# Designing an antibody Fv against a bacterial Smr domain-containing protein

The target was a bacterial Smr domain-containing protein. The site lay mainly on its helices, with neighbouring loops and part of a strand.

Target sequence: MKNSKIKIVDIGHKHLKLEDAQSLLETTISQTLFEGDVKIIKIITGHGSGVLRRTVREWLQGQEGRFQAVVNGEDYNMFNTVAADMRSECFIKNDNDFGKNNSGVTYVWLW

Starting Fv: VH: EVQLVESGGGLVQPGGSLRLSCAASGFTFSNYFMVWVRQAPGKGLEWVAFILDVAGLTYYADTMKGRFTISRDNSKNTLYLQMNSLRAEDTAVYYCTRFDEKKQGLDVWGQGTLVTVSS VL: DIQMTQSPSSLSASVGDRVTITCSASSSSDFLYWYQQKPGKSPKPWIYRATNLESGVPSRFSGSGSGTDFTLTISSLQPEDFATYYCQHRYRPNLTFGQGTKVEIK

In silico complex, binder last:
């Protein structure tokens, strides 16, 4: 089964100012939570200075208690018990970034 | 200790306006969607309006559209309902409620505030 | 518009009885919530996602169903269970309530 329960949100490759990228992400996460039919959001912040990635991860930390977990792309591997639980409970089998130490992505496990 | 406390209800004439407030405490208000629900005396529950946590995205039941405005001030932990062009059928207890995205329902309710629309 | 039909509108039962309340929706969703409301009080969250008991809800309550047809069951009615029960369907953007089922002492 394909990744029907993962929503991909690419804010790193849209040539947006930081504030606009953050607003797009926040709106997209809010609408996804409103709909309630997606278990995982994969956020792509991409390369660059790391400012967008840090801003996103700080915002996610401010959402304490709202998500089941947040998994940084560099921790998305077989040695992370949270990542393993997320893949098992959400039936994720074919993600291109598993085990690749990709700091350009962040996973939000909603429910 | 999670609490929602409504205020601003009262008696108002048809065609009038009223603004309800809901003070939230015991949780991070800015992380939650909020909902107004009403209940006419002796009747069932009716959804009124829905506001998301960011960007001020709002949704209304069809019967309230154009007359009611839901809003929030996250810095004051307060939800609002502006009601205009009030009619007798708007008479109800109005509940402030918190929406839980994981459960897809209303996990915290206030005690309600009564709005009576009568000449 | 989502239509929600709750059945029965009211029922009379004795302590110890098995009680069944049904809720039918005009559109499919697995996001069904049950609320308990006592006179003069605000509704209490009771069962979420059709089958999951809220914290503090006694195990004599259960929920079942999916799609369009849902059931709340009380296996052995207790005095504190006399209340009105509402179902609520979640189909974006709407939250739609059933008309309620009043459970009364026989």
């Amino acid at each position: 089964m394909k990744n029907s329960k993962i929503k991909i949100v690419d804010i790193g490759h849209k040539h947006l100012k930081l504030e606009d990228a953050q607003s797009l992400l926040e709106t997209t996460i809010s609408q996804t939570l409103f709909e309630g039919d997606v278990k995982i959001i994969k956020i792509i912040t991409g390369h660059g200075s790391g400012v967008l990635r840090r801003t996103v991860r700080e915002w996610l930390q401010g959402q304490e208690g709202r998500f089941q977990a947040v998994v940084n792309g560099e921790d998305y591997n077989m040695f992370n018990t949270v990542a393993a639980d997320m893949r098992s409970e959400c039936f994720i089998k074919n993600d291109n970034d598993f085990g690749k130490n990709n700091s350009g992505v962040t996973y939000v496990w909603l429910w | 200790e999670v609490q929602l406390v409504e205020s601003g209800g009262g008696l108002v004439q048809p065609g009038g306006s009223l603004r309800l407030s809901c003070a939230a405490s015991g949780f991070t208000f800015s992380n939650y969607f909020m909902v107004w629900v009403r209940q006419a005396p002796g009747k069932g529950l009716e959804w009124v309006a829905f506001i998301l946590d960011v960007a001020g995205l709002t949704y209304y039941a069809d019967t309230m559209k154009g007359r009611f405005t839901i809003s929030r001030d996250n810095s004051k932990n307060t939800l609002y309902l502006q009601m205009n062009s009030l009619r007798a059928e708007d008479t109800a207890v109005y509940y402030c409620t918190r929406f839980d995205e994981k459960k897809q329902g209303l996990d915290v309710w206030g005690q309600g505030t009564l709005v009576t629309v009568s000449s | 518009d989502i239509q929600m039909t709750q059945s029965p509108s009211s029922l009379s039962a004795s302590v110890g009885d098995r009680v069944t309340i049904t809720c039918s929706a005009s559109s499919s969703s697995d996001f069904l919530y049950w609320y308990q409301q006592k006179p003069g009080k605000s509704p209490k969250p009771w069962i979420y996602r059709a089958t999951n008991l809220e914290s503090g809800v006694p195990s004599r309550f259960s929920g079942s169903g999916s799609g369009t047809d849902f059931t709340l069951t009380i296996s052995s009615l207790q005095p504190e269970d006399f209340a009105t029960y509402y179902c609520q369907h979640r189909y974006r953007p709407n939250l739609t309530f059933g008309q309620g089922t009043k459970v009364e002492i026989k």

Binder residues carry HC for the heavy chain or LC for the light chain, and are numbered sequentially along each chain. Every trial modified the baseline, the best design up to that point. All structures and outcomes were computed predictions, untested by experiment.

## Trial 1: HC L57I

HC L57I was predicted to weaken binding. This CDR-H2 replacement moved the side chain's branch closer to the backbone. Neither design could be placed reliably on the target, so the cause remained unclear, and leucine stayed.

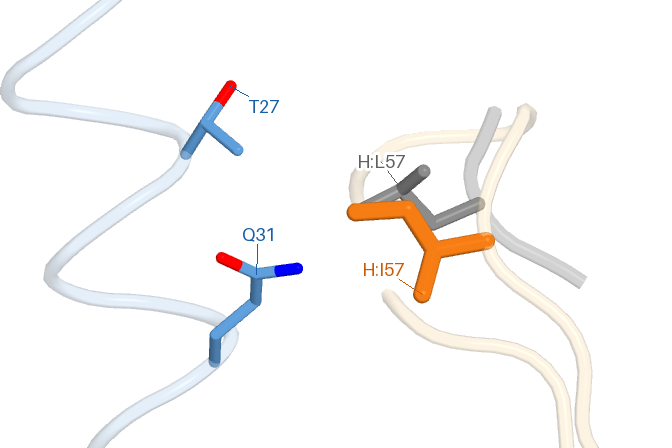
HC L57I near target T27 and Q31, with the old side chain in gray, the new one in orange and target residues in blue. Here and below, any dashes link polar atoms that lie close in one sampled model; some don't hold up in repeat predictions, and the text doesn't count them.

## Trial 2: HC F50L

Taken on its own, HC F50L appeared to disfavor binding in the model. It exchanged an aromatic ring in CDR-H2 for a smaller aliphatic group. With the binding arrangement still uncertain, no contact could explain the loss. Phenylalanine was retained.

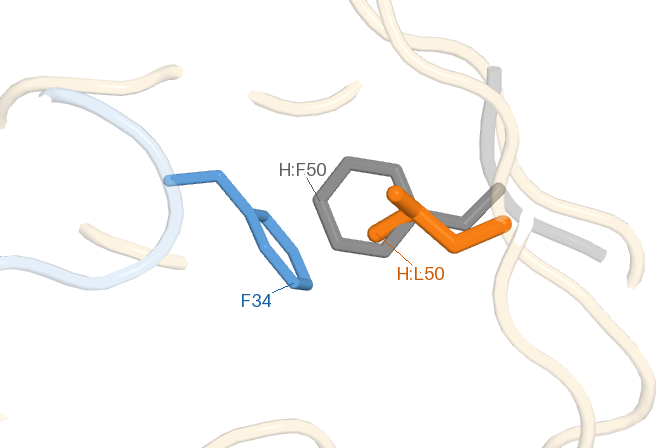
HC F50L beside target F34.

## Trial 3: HC F33L

Following HC F33L, the binder was expected to bind less tightly. This removed a ring from CDR-H1, again without a dependable complex to interpret, and the baseline stood.

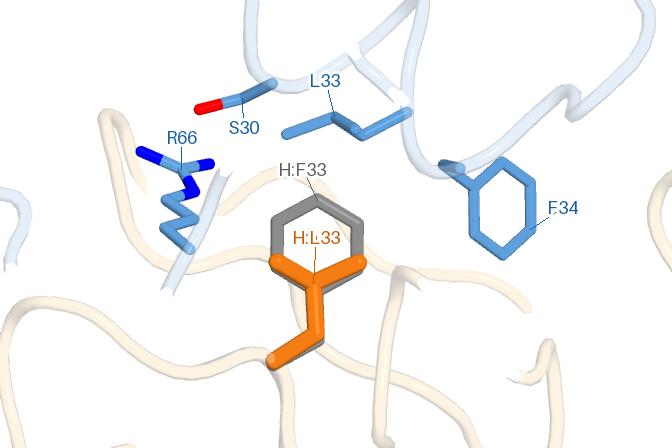
HC F33L with target S30, L33, F34 and R66.

## Trial 4: HC D53Y

HC D53Y was a predicted setback for binding. A small acidic side chain in CDR-H2 became a large, neutral aromatic one. The structures were too uncertain to implicate either size or charge, and aspartate stayed.

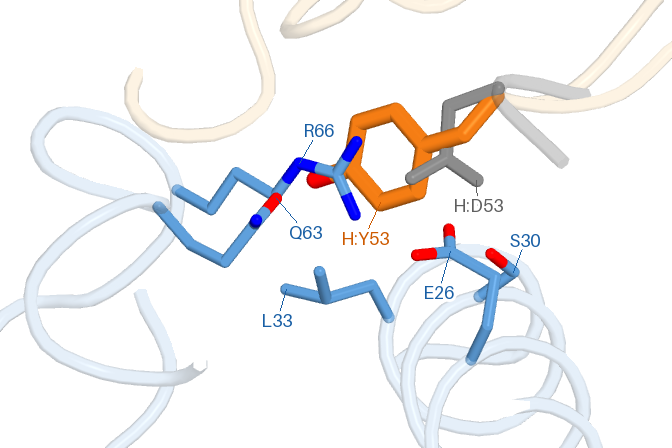
HC D53Y with target E26, S30, L33, Q63 and R66.

## Trial 5: LC P93A

LC P93A strengthened predicted binding. The Fv now took a well-defined position, with this CDR-L3 alanine resting against target F34. Proline restricts the backbone, so removing it may have let the loop settle, although there were no reliable earlier contacts for comparison. This became the baseline.

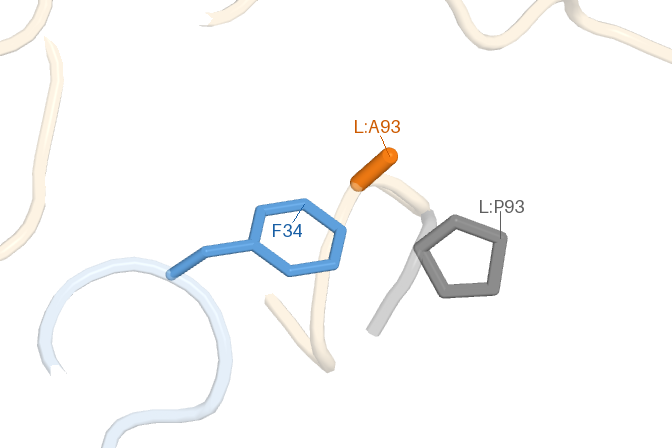
LC P93A beside target F34, with the old binder superimposed on the new pose.

## Trial 6: HC E101Q

On its own, HC E101Q appeared to favor binding greatly in the model. The CDR-H3 glutamate had lain against target L33 and R66, forming a salt bridge with the arginine. Glutamine kept the packing without the bridge, and the backbone of HC N31 gained a hydrogen bond to target R66.

Burying a charge costs favorable interactions with water, which a salt bridge does not always repay. A neutral amide of similar shape may therefore have suited this partly hydrophobic spot. The replacement was carried forward.

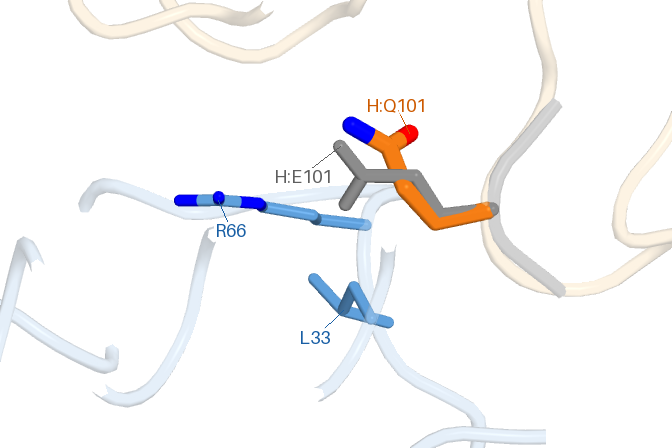
HC E101Q with target L33 and R66.

## Trial 7: LC F31Y

After LC F31Y, the binder was expected to hold the target less tightly. The CDR-L1 phenylalanine had contacted target G36 and W111. Tyrosine still met the tryptophan but hydrogen-bonded to the glycine backbone instead, while HC Q101 lost its packing against target R66. The new bond apparently did not compensate for the disturbed fit, and phenylalanine stayed.

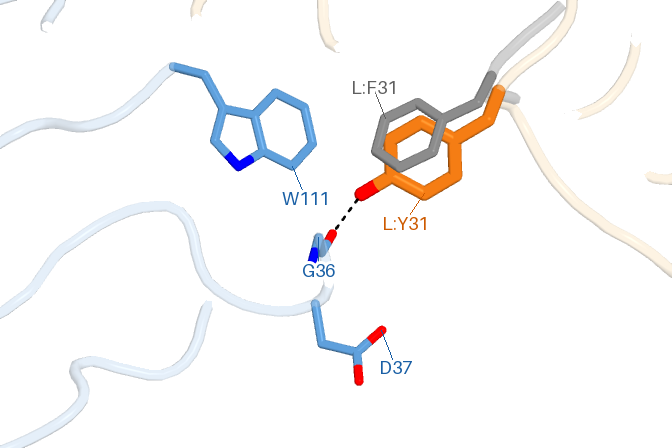
LC F31Y with target G36, D37 and W111.

## Trial 8: HC D53T

Introduced into the baseline, HC D53T was a setback for modelled binding. Aspartate had made a hydrogen bond to target S30 and a salt bridge to target R66. Threonine hydrogen-bonded to both, and to target E26. The lost charge or the branched shape may have outweighed the additional bonds, and the replacement was dropped.

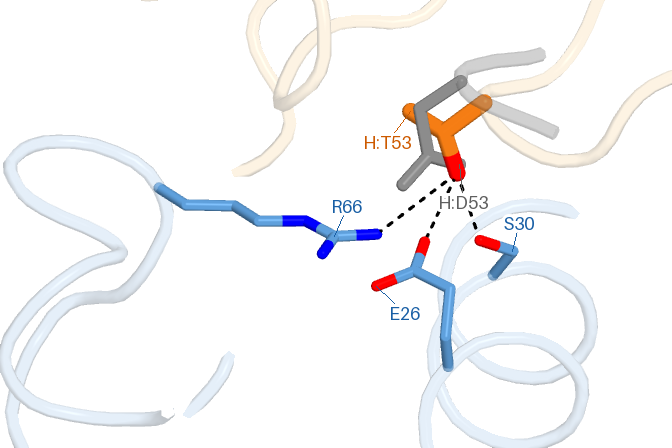
HC D53T with target E26, S30 and R66.

## Trial 9: HC L52Y

HC L52Y sharply weakened predicted binding. The CDR-H2 leucine had rested on target F34, whereas tyrosine also reached target S30 and Q31. Broader contact did not itself explain the loss, though the ring may have crowded the helix. Leucine remained.

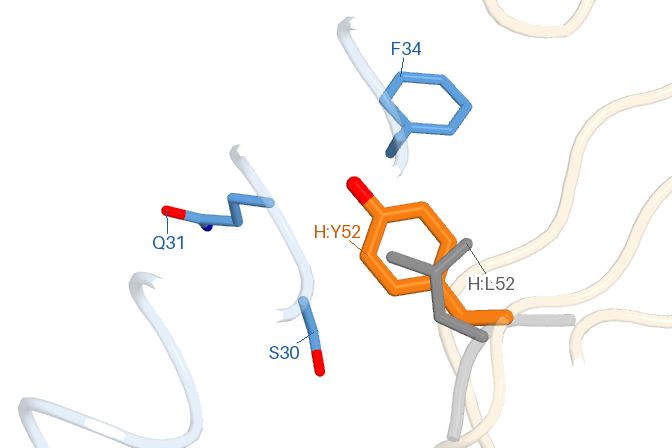
HC L52Y with target S30, Q31 and F34.

## Trial 10: HC F33Y

Taken alone, HC F33Y appeared to disfavor binding strongly in the model. Phenylalanine had covered target S30, L33 and F34, but the tyrosine variant could no longer be positioned reliably. This largely hydrophobic patch may have needed a close fit, with tyrosine adding an awkward hydroxyl and the earlier leucine filling too little space. The baseline stood.

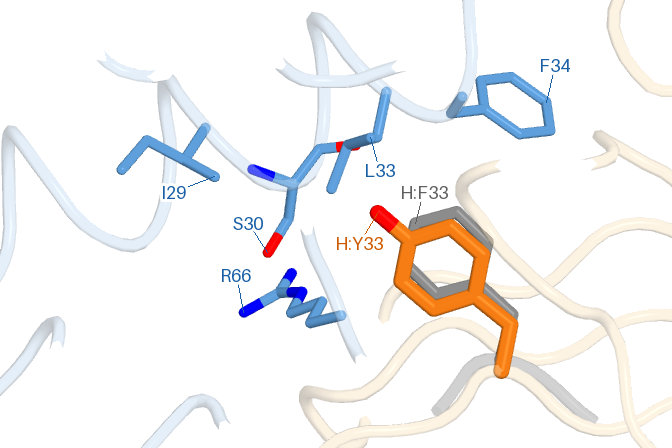
HC F33Y, overlaid on the earlier design's pose, with target I29, S30, L33, F34 and R66.

## Trial 11: HC D100Q

Following HC D100Q, the binder was expected to bind more tightly. The CDR-H3 aspartate had made no persistent target contact. Glutamine grazed target G65 and R66, and HC K102 gained a backbone-to-backbone hydrogen bond with that arginine. With so little direct contact, the longer, neutral side chain may have helped by letting the loop align. It joined the baseline.

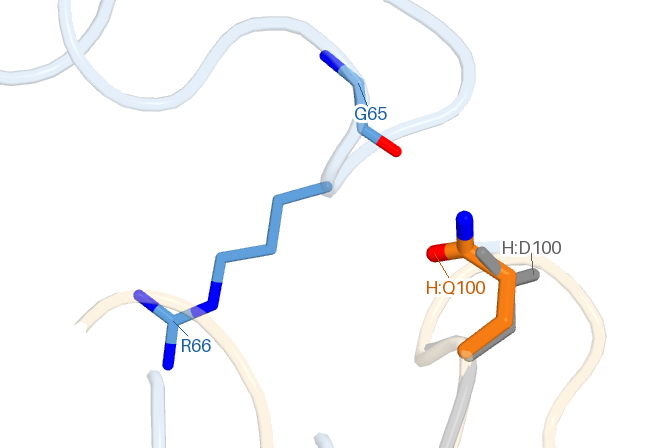
HC D100Q with target G65 and R66.

## Trial 12: HC N31L, Y32W, D53N and L57Y

Introduced together, HC N31L, Y32W, D53N and L57Y were a predicted improvement for binding. In CDR-H1, HC L31 traded asparagine's hydrogen bond to the target G62 backbone for packing against target Q63 and R66, keeping its own backbone bond to the arginine. HC W32 lay against target G65 and R66, which tyrosine had only brushed.

In CDR-H2, HC N53 gave up the salt bridge to target R66, kept the hydrogen bond to target S30 and added one to target E26. HC Y57 hydrogen-bonded to target Q31, where leucine had lacked a lasting contact. HC Q101 also gained a hydrogen bond to target R66.

Fuller packing and a neutral hydrogen-bond donor beside a glutamate were plausible benefits, but no single replacement could be credited. All four were carried forward.

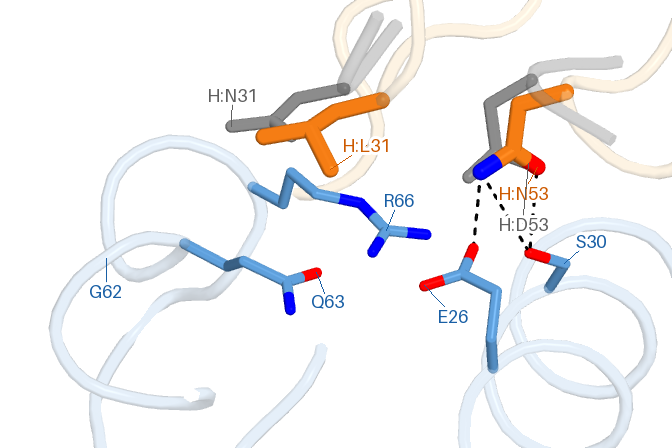
HC N31L and D53N with target E26, S30, G62, Q63 and R66.

## Trial 13: HC Y57G and Q104I, LC D30P and R90K

HC Y57G and Q104I, combined with LC D30P and R90K, weakened predicted binding. HC G57 lost the hydrogen bond to target Q31. In CDR-H3, HC I104 still touched target W111 but could not make glutamine's bond to the target L33 backbone. In CDR-L1, LC P30 exchanged a glancing contact with target M1 for packing against target W111. In CDR-L3, LC K90 preserved arginine's bond to the target F34 backbone.

Elsewhere, HC L31 and K102 gained packing against target E64 and G65, respectively. However, HC F50 lost contact with target F34, HC Q101 its hydrogen bond to target R66, and LC R92 its salt bridge to target D37. These mostly polar losses may have outweighed the new packing, though no replacement was isolated. None was kept.

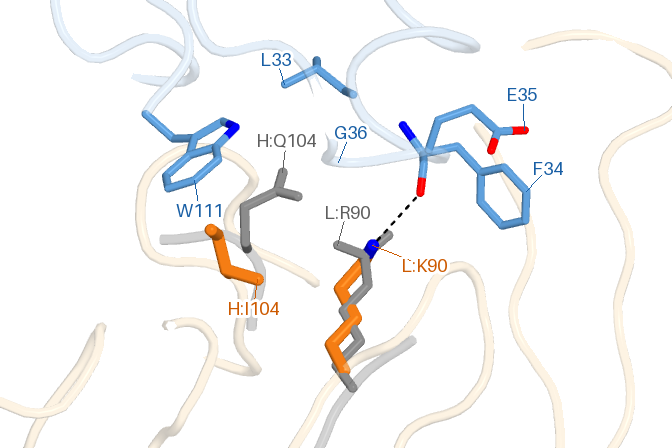
LC R90K and HC Q104I with target L33, F34, E35, G36 and W111.

## Trial 14: HC K102S

By itself, HC K102S appeared binding-neutral in the model. Serine preserved the CDR-H3 backbone bond to target R66 and the packing against target F67, while losing contact with target Q68. This suggested that lysine's length and charge added little. The baseline kept lysine.

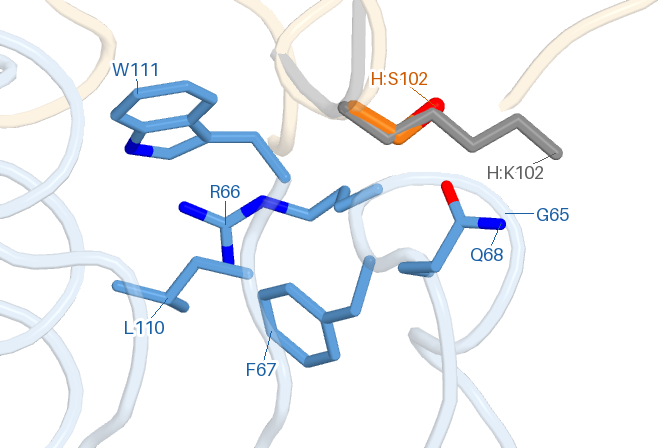
HC K102S with target G65, R66, F67, Q68, L110 and W111.

## Trial 15: HC Y57W

Following HC Y57W, the binder was expected to bind about as tightly as the baseline. Tryptophan replaced the hydrogen bond to target Q31 with packing against target T27 and Q31, while HC V54 lost contact with target S30. Gains and losses may have balanced, and tyrosine stayed.

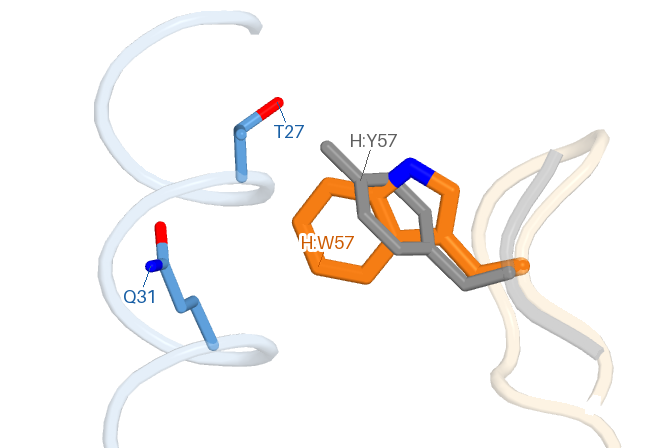
HC Y57W with target T27 and Q31.

## The resulting design

The best design came from trial 12 and was predicted to bind far better than the start. It carried HC N31L, Y32W, D53N, L57Y, D100Q and E101Q, plus LC P93A.

Final Fv: VH: EVQLVESGGGLVQPGGSLRLSCAASGFTFSLWFMVWVRQAPGKGLEWVAFILNVAGYTYYADTMKGRFTISRDNSKNTLYLQMNSLRAEDTAVYYCTRFQQKKQGLDVWGQGTLVTVSS VL: DIQMTQSPSSLSASVGDRVTITCSASSSSDFLYWYQQKPGKSPKPWIYRATNLESGVPSRFSGSGSGTDFTLTISSLQPEDFATYYCQHRYRANLTFGQGTKVEIK

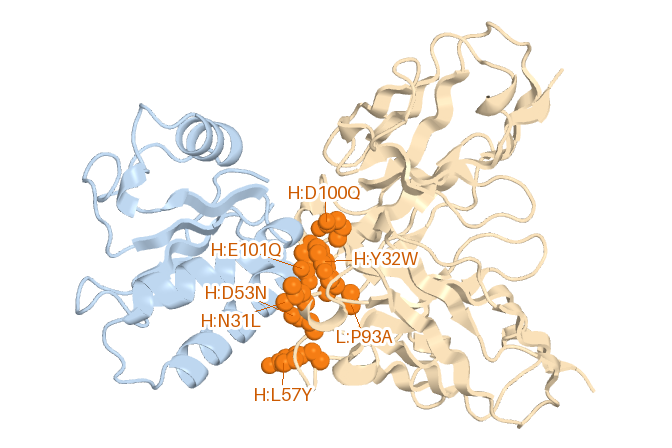
The final complex, with the target in pale blue, the binder in pale orange and side chains that differ from the start as orange spheres.

## What this target wanted from a binder

The predictions favored snug hydrophobic packing around target F34, supplied by HC F33, F50, L52 and Y59 and the small LC A93. Beside this cluster, LC R90 bonded to the target backbone and LC R92 paired with target D37. Target W111 was covered by LC F31, LC R49 and HC Q104.

Around target R66, they favored neutral glutamines over acidic residues at HC 100 and 101. They also favored, as a group, bulky hydrophobic side chains at HC 31 and 32, an amide at HC 53 and tyrosine at HC 57. There was some latitude: HC 57 accepted tryptophan, and HC 102, which bonded through its backbone, accepted serine.

The predictions argued most strongly against tyrosine at HC 33 or 52. They also disfavored tyrosine at LC 31, threonine at HC 53 and, in the poorly defined starting complex, leucine at HC 33 or 50, tyrosine at HC 53 and isoleucine at HC 57. Overall, preserving close packing and backbone hydrogen bonds appeared to matter more for predicted binding than simply adding contacts.